A phenylalanine on a β-strand, flanked in the site by leucines, acidic residues and a second phenylalanine, is the landmark of this target surface. The target is a transposase IS111A/IS1328/IS1533 N-terminal domain-containing protein from a termite gut metagenome, possibly just one domain of it, and the binder is a nanobody. Every structure and effect on binding here is a prediction model's informed guess, and none has been measured.

Target sequence: MKKIIMGMDVSKQSVDVCVIFGDDILLEKQISNTISCIESFLQSFLKKHSFSVSDVLVCAEYTGKYTYPLCPSCRKVGVDLWLEPLRY

Starting nanobody, numbered sequentially rather than by an antibody scheme: QVQLQESGGGLVQPGGSLRLSCAASGSSFSRAIVGWYRQAPGKQREPVAISSSGDTAYYAEPVKGRFTISRDNAQNKVYLQMNSLKPEDTAVYYCWLNNYDLGIESWGQGTQVTVSS

Predicted structure:
Amino acid sequence: MKKIIMGMDVSKQSVDVCVIFGDDILLEKQISNTISCIESFLQSFLKKHSFSVSDVLVCAEYTGKYTYPLCPSCRKVGVDLWLEPLRY
Amino acid sequence: QVQLQESGGGLVQPGGSLRLSCAASGSSFSRAIVGWYRQAPGKQREPVAISSSGDTAYYAEPVKGRFTISRDNAQNKVYLQMNSLKPEDTAVYYCWLNNYDLGIESWGQGTQVTVSS
Repeated sequence: MKKIIMGMDVSKQSVDVCVIFGDDILLEKQISNTISCIESFLQSFLKKHSFSVSDVLVCAEYTGKYTYPLCPSCRKVGVDLWLEPLRY
Repeated sequence: QVQLQESGGGLVQPGGSLRLSCAASGSSFSRAIVGWYRQAPGKQREPVAISSSGDTAYYAEPVKGRFTISRDNAQNKVYLQMNSLKPEDTAVYYCWLNNYDLGIESWGQGTQVTVSS
């Protein structure tokens, strides 16, 4: 159902983004781990390709406070977020 | 260098059909996302349909159910079947290719589609 999968590898100061369309990488980018930078990336990506927010799923591992900017950013933009529980 | 050449545009009545073709030279489609964008006069270029190297296709809302993208990787061609055409579909249609692994993004010269009553 989701056509666009955005894998996000979240660190203290940065997020590594890999965007997949079908089986192909559409882009990879490193952005700052802030609400404004994540929102700006999502908004500019959606605008460039005119994807509906309903076509996008953001995926990341839950890593506690470092993932806190991701939720409000995705909520503001309206994309679905899946936080995978960290396995130790 | 990748060159993209569109063909198949023209004048058609509302409700009619056209099939656009795009041929690539200088690169293989096998690992590329390919598709179609369009631009009406005085408007921004907008996506119409894109296809992954596999079977995944995405369609912009205004064309869902009416347009079908397909590709022939062996011949390095991508097609856009446009059915139930409306005056709002009038635009220049551009072929687009993005191969992330090779760092290539390329655009065709465009082909005019005019839908008039």

That landmark is the target's Phe21. At the start, the binder's Ile33 in CDR1 and Ile50, Ser52, Thr56 and Tyr58 in CDR2 surround it, while Tyr100 in CDR3 lies along the target's Ile25 to Glu28. Each step edits binder residues in the best design so far.

## Step 1: Positions 31, 33 and 53

The edits are Arg31→Lys, Ile33→Leu and Ser53→Arg. Arg31 grazes the target's Asp24, Ile33 rests on Phe21, Asp24 and Leu26, and Ser53 hydrogen-bonds to Asp24 through both backbone and side chain.

The variant is far less likely to bind, by the model, which cannot place it confidently. Reshaping two neighbours of Asp24 may disrupt the fit, but no single edit can be blamed.

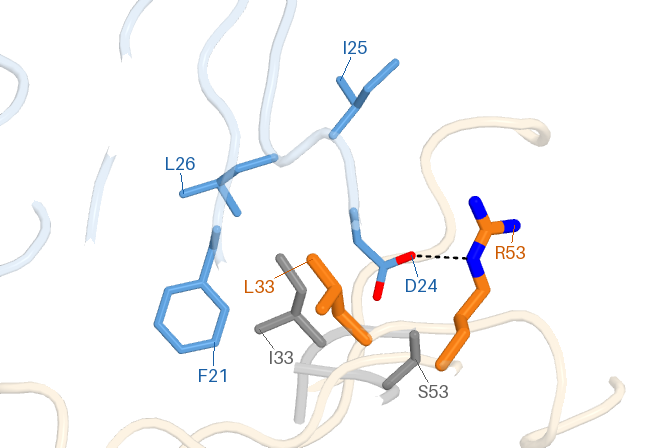
Ile33→Leu and Ser53→Arg near the target's Phe21, Asp24 and Leu26, with old side chains gray, new ones orange and target residues blue. Dashes in these pictures mark polar contacts in a single prediction; the description keeps to bonds found in a majority of the models.

## Step 2: Positions 52, 53 and 57

Next come Ser52→Val, Ser53→Pro and Ala57→Gly. Ser52 touches the target's Phe21, Ser53 holds Asp24, and the backbone of Ala57 hydrogen-bonds to Lys3.

Predicted binding is sharply reduced, with no reliable pose. Proline has neither a backbone NH nor a hydroxyl to offer Asp24, and branched valine may crowd Phe21.

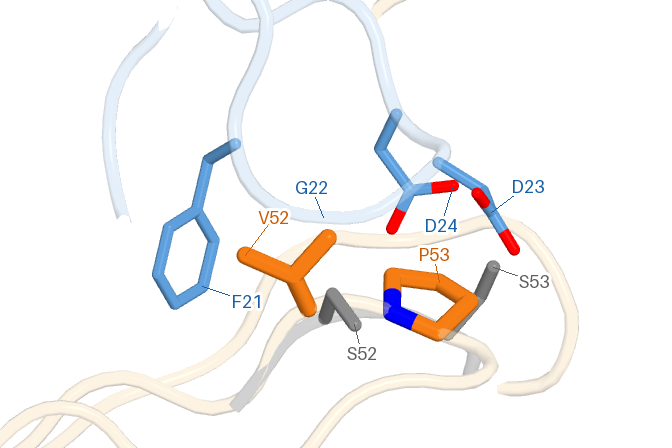
Ser52→Val and Ser53→Pro, laid onto the earlier pose beside the target's Phe21 to Asp24.

## Step 3: Positions 58 and 100

This step makes Tyr58→His and Tyr100→His. Tyr58 contacts the target's Lys3, Phe21, Phe51 and Asp55, with hydrogen bonds to Asp55 and the backbone of the target's Ser50 and Ser52. Tyr100 lies on Ile25, Leu27 and Glu28, hydrogen-bonding to the last.

The pair is predicted to strengthen binding, and both edits are carried forward. His100 preserves the tyrosine's contacts. His58 makes fewer, retaining Phe21, Phe51 and the Ser50 backbone bond. Smaller polar rings may sit more comfortably, though the contacts alone do not explain the gain.

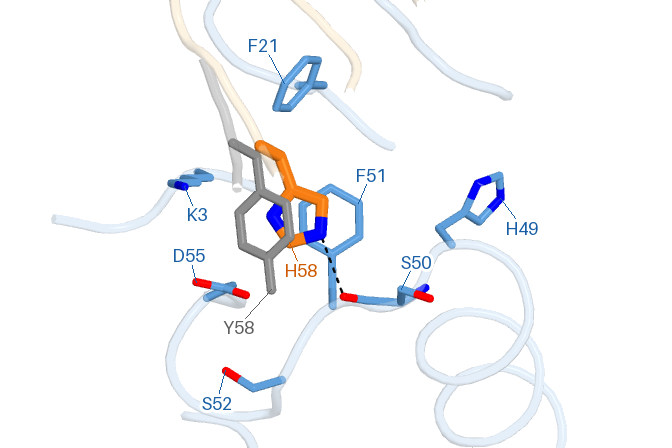
Tyr58→His among the target's Lys3, Phe21, Ser50, Phe51 and Asp55.

## Step 4: Positions 52 and 100

Ser52→Leu alters a neighbour of the target's Phe21, and His100→Phe replaces the ring that hydrogen-bonds to Glu28.

This variant is predicted to bind much more weakly, and its placement is uncertain. Phenylalanine cannot donate a hydrogen bond to Glu28, and leucine may be too large at 52. Either could be responsible.

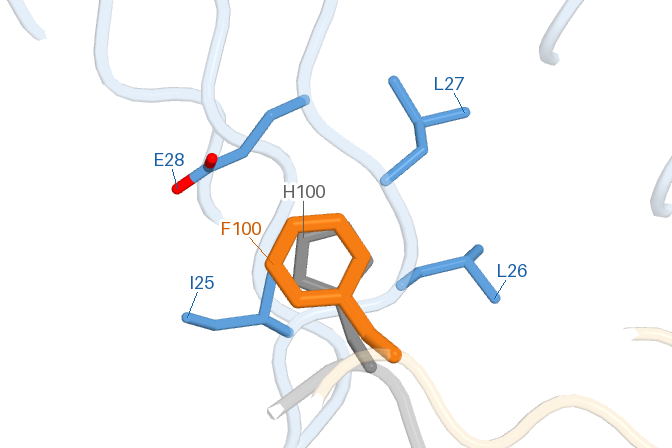
His100→Phe beside the target's Ile25, Leu26, Leu27 and Glu28.

## Step 5: Positions 32, 53 and 101

Here the edits are Ala32→Leu, Ser53→Arg and Asp101→Asn. Ala32 and Asp101 only brush the target's Asp24 and Ile25, respectively, while Ser53 is hydrogen-bonded to Asp24.

Predicted binding is reduced. Arg53 keeps the backbone bond and forms a salt bridge with Asp24, but Leu32 and Asn101 make no lasting contact. Elsewhere, the binder's Glu105 pairs with the target's Lys48, and His58 reaches Lys3. New salt bridges need not pay off, perhaps because exposed charges are already well served by water.

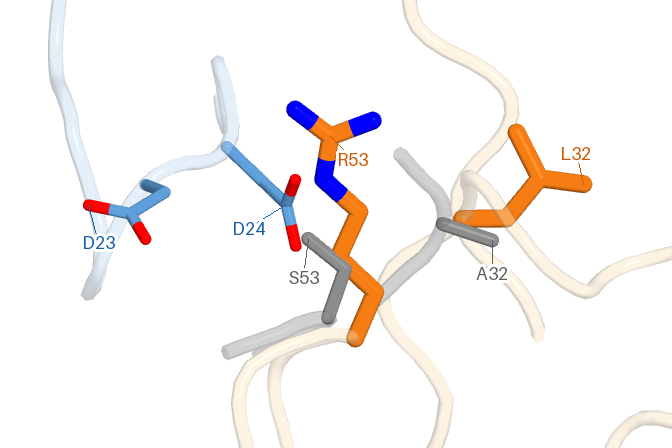
Ser53→Arg and Ala32→Leu near the target's Asp23 and Asp24.

## Step 6: Positions 50 and 101

Ile50→Trp enlarges a residue lying against the target's Phe21 and Phe51. Asp101→Arg reverses a charge that skims Ile25.

The design is more likely to bind, by the model, and becomes the best design so far. Trp50 covers both phenylalanines and extends to Leu26 and His49, whereas Arg101 remains marginal. The binder's His100 also gains Leu26, and Ser53 bonds to Asp23. The broad indole filling a hydrophobic patch is the likeliest reason, although arginine could also suit the nearby acidic residues.

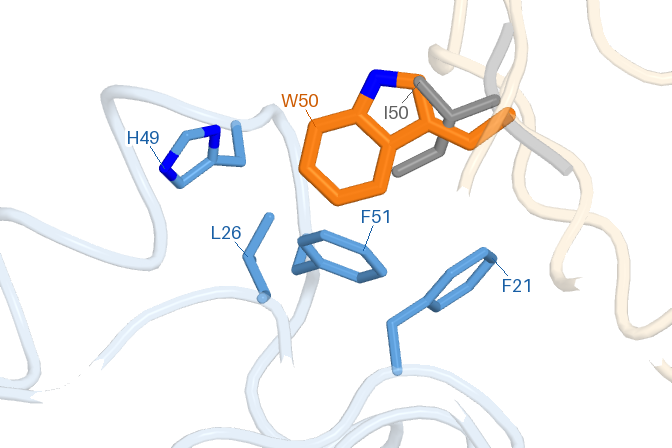
Ile50→Trp against the target's Phe21, Leu26, His49 and Phe51.

## Step 7: Positions 51 and 52

The edits are Ser51→Pro and Ser52→Tyr. Ser51 hardly meets the target's Phe21, while Ser52 rests on it and now hydrogen-bonds to Asp23.

Together they are predicted to weaken binding greatly, and no dependable pose emerges. Tyrosine probably lacks room, and proline may distort the strand leading into the CDR2 turn.

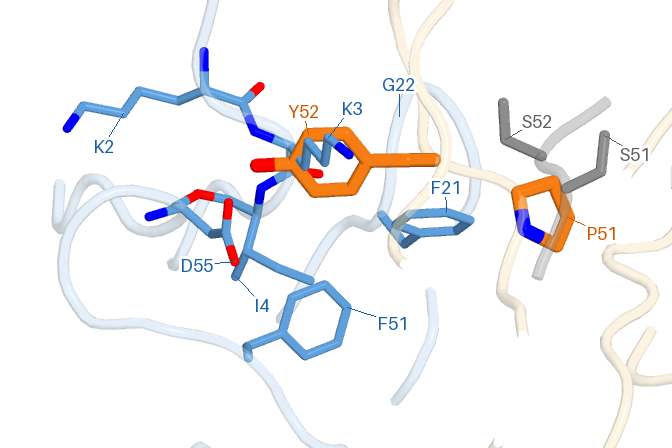
Ser52→Tyr and Ser51→Pro, laid onto the earlier pose near the target's Lys3, Phe21, Gly22 and Phe51.

## Step 8: Positions 50 and 51

Trp50→Leu and Ser51→Trp shift the tryptophan along by one place. Trp50 spans the target's Phe21, Leu26, His49 and Phe51, and Ser51 just grazes Phe21.

Predicted binding falls steeply. Leu50 reaches only the phenylalanines, and Trp51 is as peripheral as the serine was. The binder's hydrogen bonds from Ser53 and Gly54 to Asp23 also go, as does the His100 contact with Leu26. Bulk seems useful only where it faces the patch.

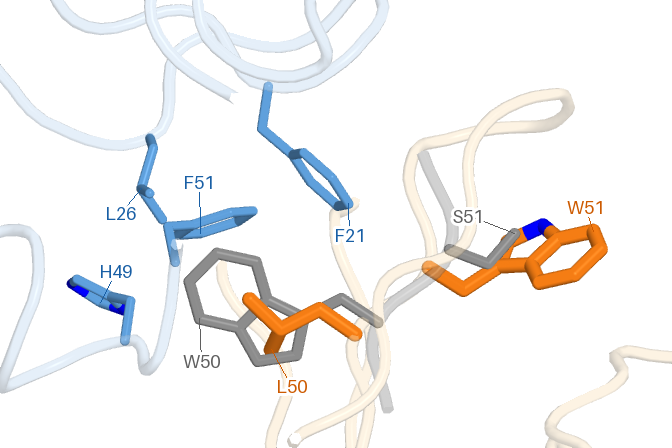
Trp50→Leu and Ser51→Trp near the target's Phe21, Leu26, His49 and Phe51.

## Step 9: Positions 52, 55 and 57

This step combines Ser52→Gly, Asp55→Gly and Ala57→Thr. Ser52 touches the target's Phe21 and Asp23, the binder's Asp55 has no stable partner, and Ala57 bonds to Lys3 through its backbone.

Predicted binding is improved, and all three edits stay. Gly52 barely contacts Phe21 and Asp24, Gly55 remains free, and Thr57 keeps the Lys3 bond. The hydrogen bonds to Asp23 disappear, so the contacts offer no clear explanation. Glycines may relax the turn, and removing an aspartate may ease repulsion from the target's acidic loop.

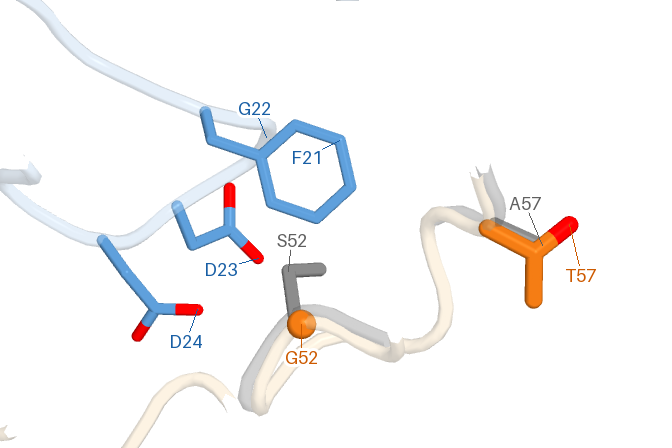
Ser52→Gly and Ala57→Thr near the target's Phe21 to Asp24.

## Step 10: Positions 54 and 105

Gly54→Thr adds a side chain where the binder lightly touches the target's Asp23 and Asp24. Glu105→Asn changes a residue with no consistent contact.

Predicted binding is essentially unchanged, and neither edit is adopted. Thr54 meets Asp23 and hydrogen-bonds to it, while Asn105 stays unengaged. As in step 9, bonding to Asp23 appears to count for little.

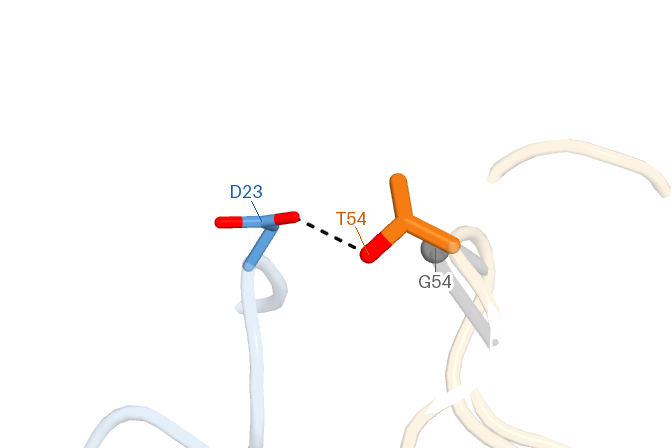
Gly54→Thr beside the target's Asp23.

## Step 11: Positions 52 and 53

Gly52→Phe and Ser53→His put rings in the CDR2 turn. Gly52 skims the target's Phe21 and Asp24, and Ser53 hydrogen-bonds to Asp24.

The model finds this variant much less likely to bind and settles on no pose. Two rings probably overfill the space where the turn approaches the target.

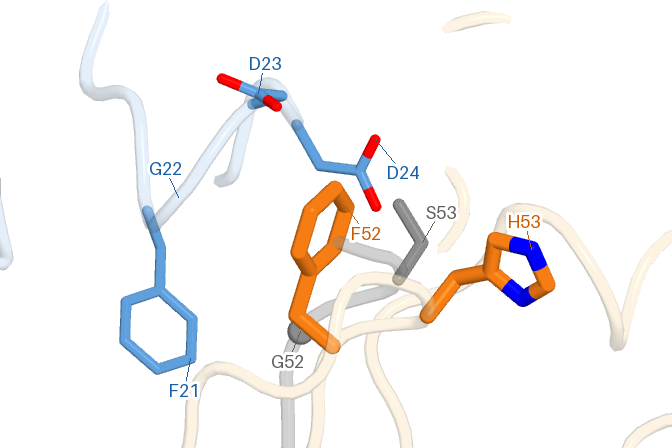
Gly52→Phe and Ser53→His near the target's Phe21 to Asp24.

## Step 12: Positions 51 and 52

The edits are Ser51→Arg and Gly52→Leu. Both old residues make only glancing contact with the target's Phe21, and Gly52 with Asp24 too.

Binding is predicted to be far weaker, again without a trustworthy pose. Leu52 is shared with step 4, which makes it the stronger suspect. Light contact does not necessarily mean spare room.

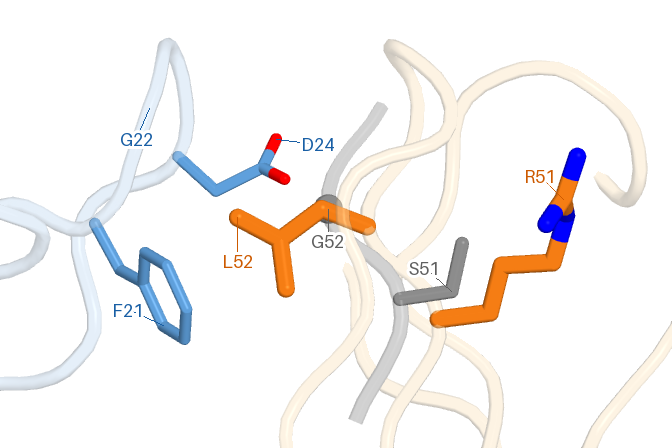
Gly52→Leu and Ser51→Arg near the target's Phe21, Gly22 and Asp24.

## Step 13: Positions 50, 56 and 58

Trp50→Ile, Thr56→Phe and His58→Ile change three neighbours of the target's Phe21. Trp50 also covers Leu26, His49 and Phe51, and Thr56 touches Lys3 and Gly22. His58 meets Phe51 and now hydrogen-bonds to the His49 backbone.

Predicted binding is greatly reduced. Ile50 gives up Leu26 and His49, Phe56 finds no new partners, and Ile58 loses the hydrogen bond while reaching Lys3 and the target's Asp55. The binder's His100 loses Leu26, and gains at Pro47 and Glu105 do not compensate. The echo of step 8 suggests that losing tryptophan matters.

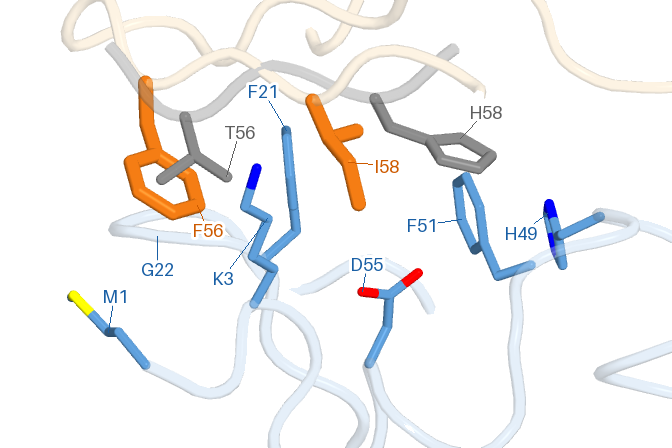
His58→Ile and Thr56→Phe among the target's Lys3, Phe21, Gly22, His49 and Phe51.

## Step 14: Positions 58 and 100

Next are His58→Phe and His100→Pro. His58 lies on the target's two phenylalanines and bonds to the His49 backbone. His100 runs along Ile25 to Glu28, bonding to the glutamate.

These edits are predicted to weaken binding severely. Phe58 keeps the aromatic contacts, Pro100 retains only Ile25 and Leu26, and the binder's Thr56 slips off Lys3. Both histidine hydrogen bonds vanish, suggesting that nonpolar contact alone is insufficient here.

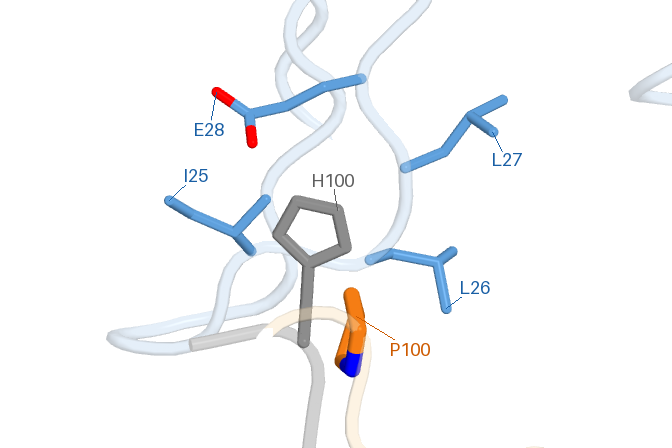
His100→Pro beside the target's Ile25 to Glu28.

## Step 15: Positions 52 and 53

Gly52→Arg and Ser53→Lys bring positive charge toward the target's Asp24, which Gly52 brushes and Ser53 hydrogen-bonds to.

The variant is far less likely to bind, by the model, and cannot be positioned with confidence. Complementary charge presumably cannot make up for long side chains in a tight space.

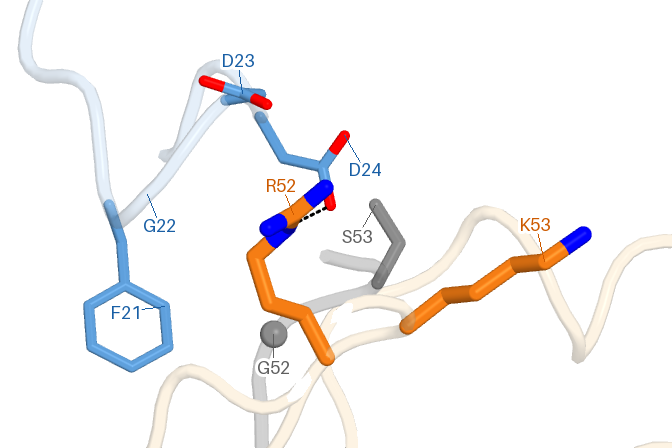
Gly52→Arg and Ser53→Lys near the target's Phe21 to Asp24.

## Step 16: Positions 53, 54 and 57

The edits are Ser53→Asn, Gly54→Gln and Thr57→Ile. Ser53 bonds to the target's Asp24, Gly54 grazes Asp23 and Asp24, and the Thr57 backbone holds Lys3.

This design is predicted to bind more weakly. Both backbone bonds survive and Gln54 leans on Asp23, but Asn53 lacks the side-chain bond to Asp24. Losing the serine hydroxyl is a plausible cause.

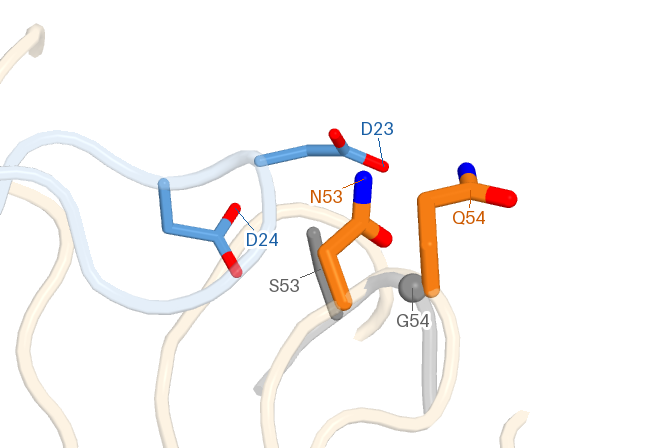
Ser53→Asn and Gly54→Gln beside the target's Asp23 and Asp24.

## What the target wants

The best design overall comes from step 9 and carries Ile50→Trp, Ser52→Gly, Asp55→Gly, Ala57→Thr, Tyr58→His, Tyr100→His and Asp101→Arg. It is predicted to bind far more tightly than the start, with a confidently modelled interface.

Its sequence: QVQLQESGGGLVQPGGSLRLSCAASGSSFSRAIVGWYRQAPGKQREPVAWSGSGGTTHYAEPVKGRFTISRDNAQNKVYLQMNSLKPEDTAVYYCWLNNHRLGIESWGQGTQVTVSS

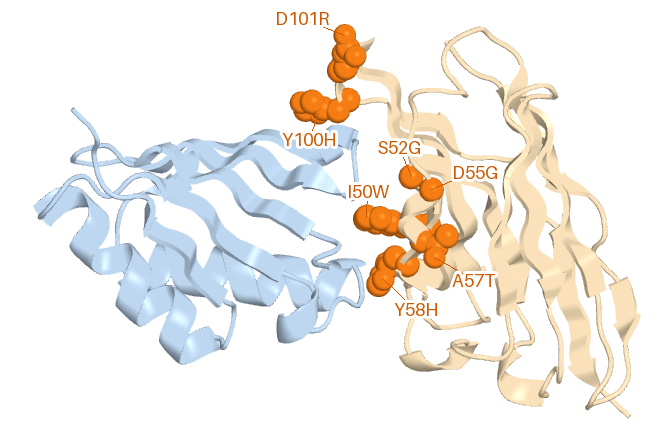
The whole final complex, with the target pale blue, the binder pale orange and side chains that differ from the start as orange spheres.

The predictions favor a binder that encloses the target's Phe21 with Ile33, Thr56, His58 and a broad aromatic at 50, where tryptophan also reaches Leu26, His49 and Phe51. At 58 and 100 they favor compact rings that can hydrogen-bond, to the backbone near His49 and to Glu28 respectively. The CDR2 turn does best with small residues, glycine at 52 and serine at 53 facing Asp24, while the backbone at 57 holds Lys3.

The clearest thing to avoid is bulk at 52, since every variant with a residue larger than serine there loses its modelled pose. Smaller aliphatic residues at 50, nonpolar replacements for the histidines and long cations aimed at Asp24 also fare poorly. Because the edits always come in groups, these preferences are inferences, firmest where a pattern recurs.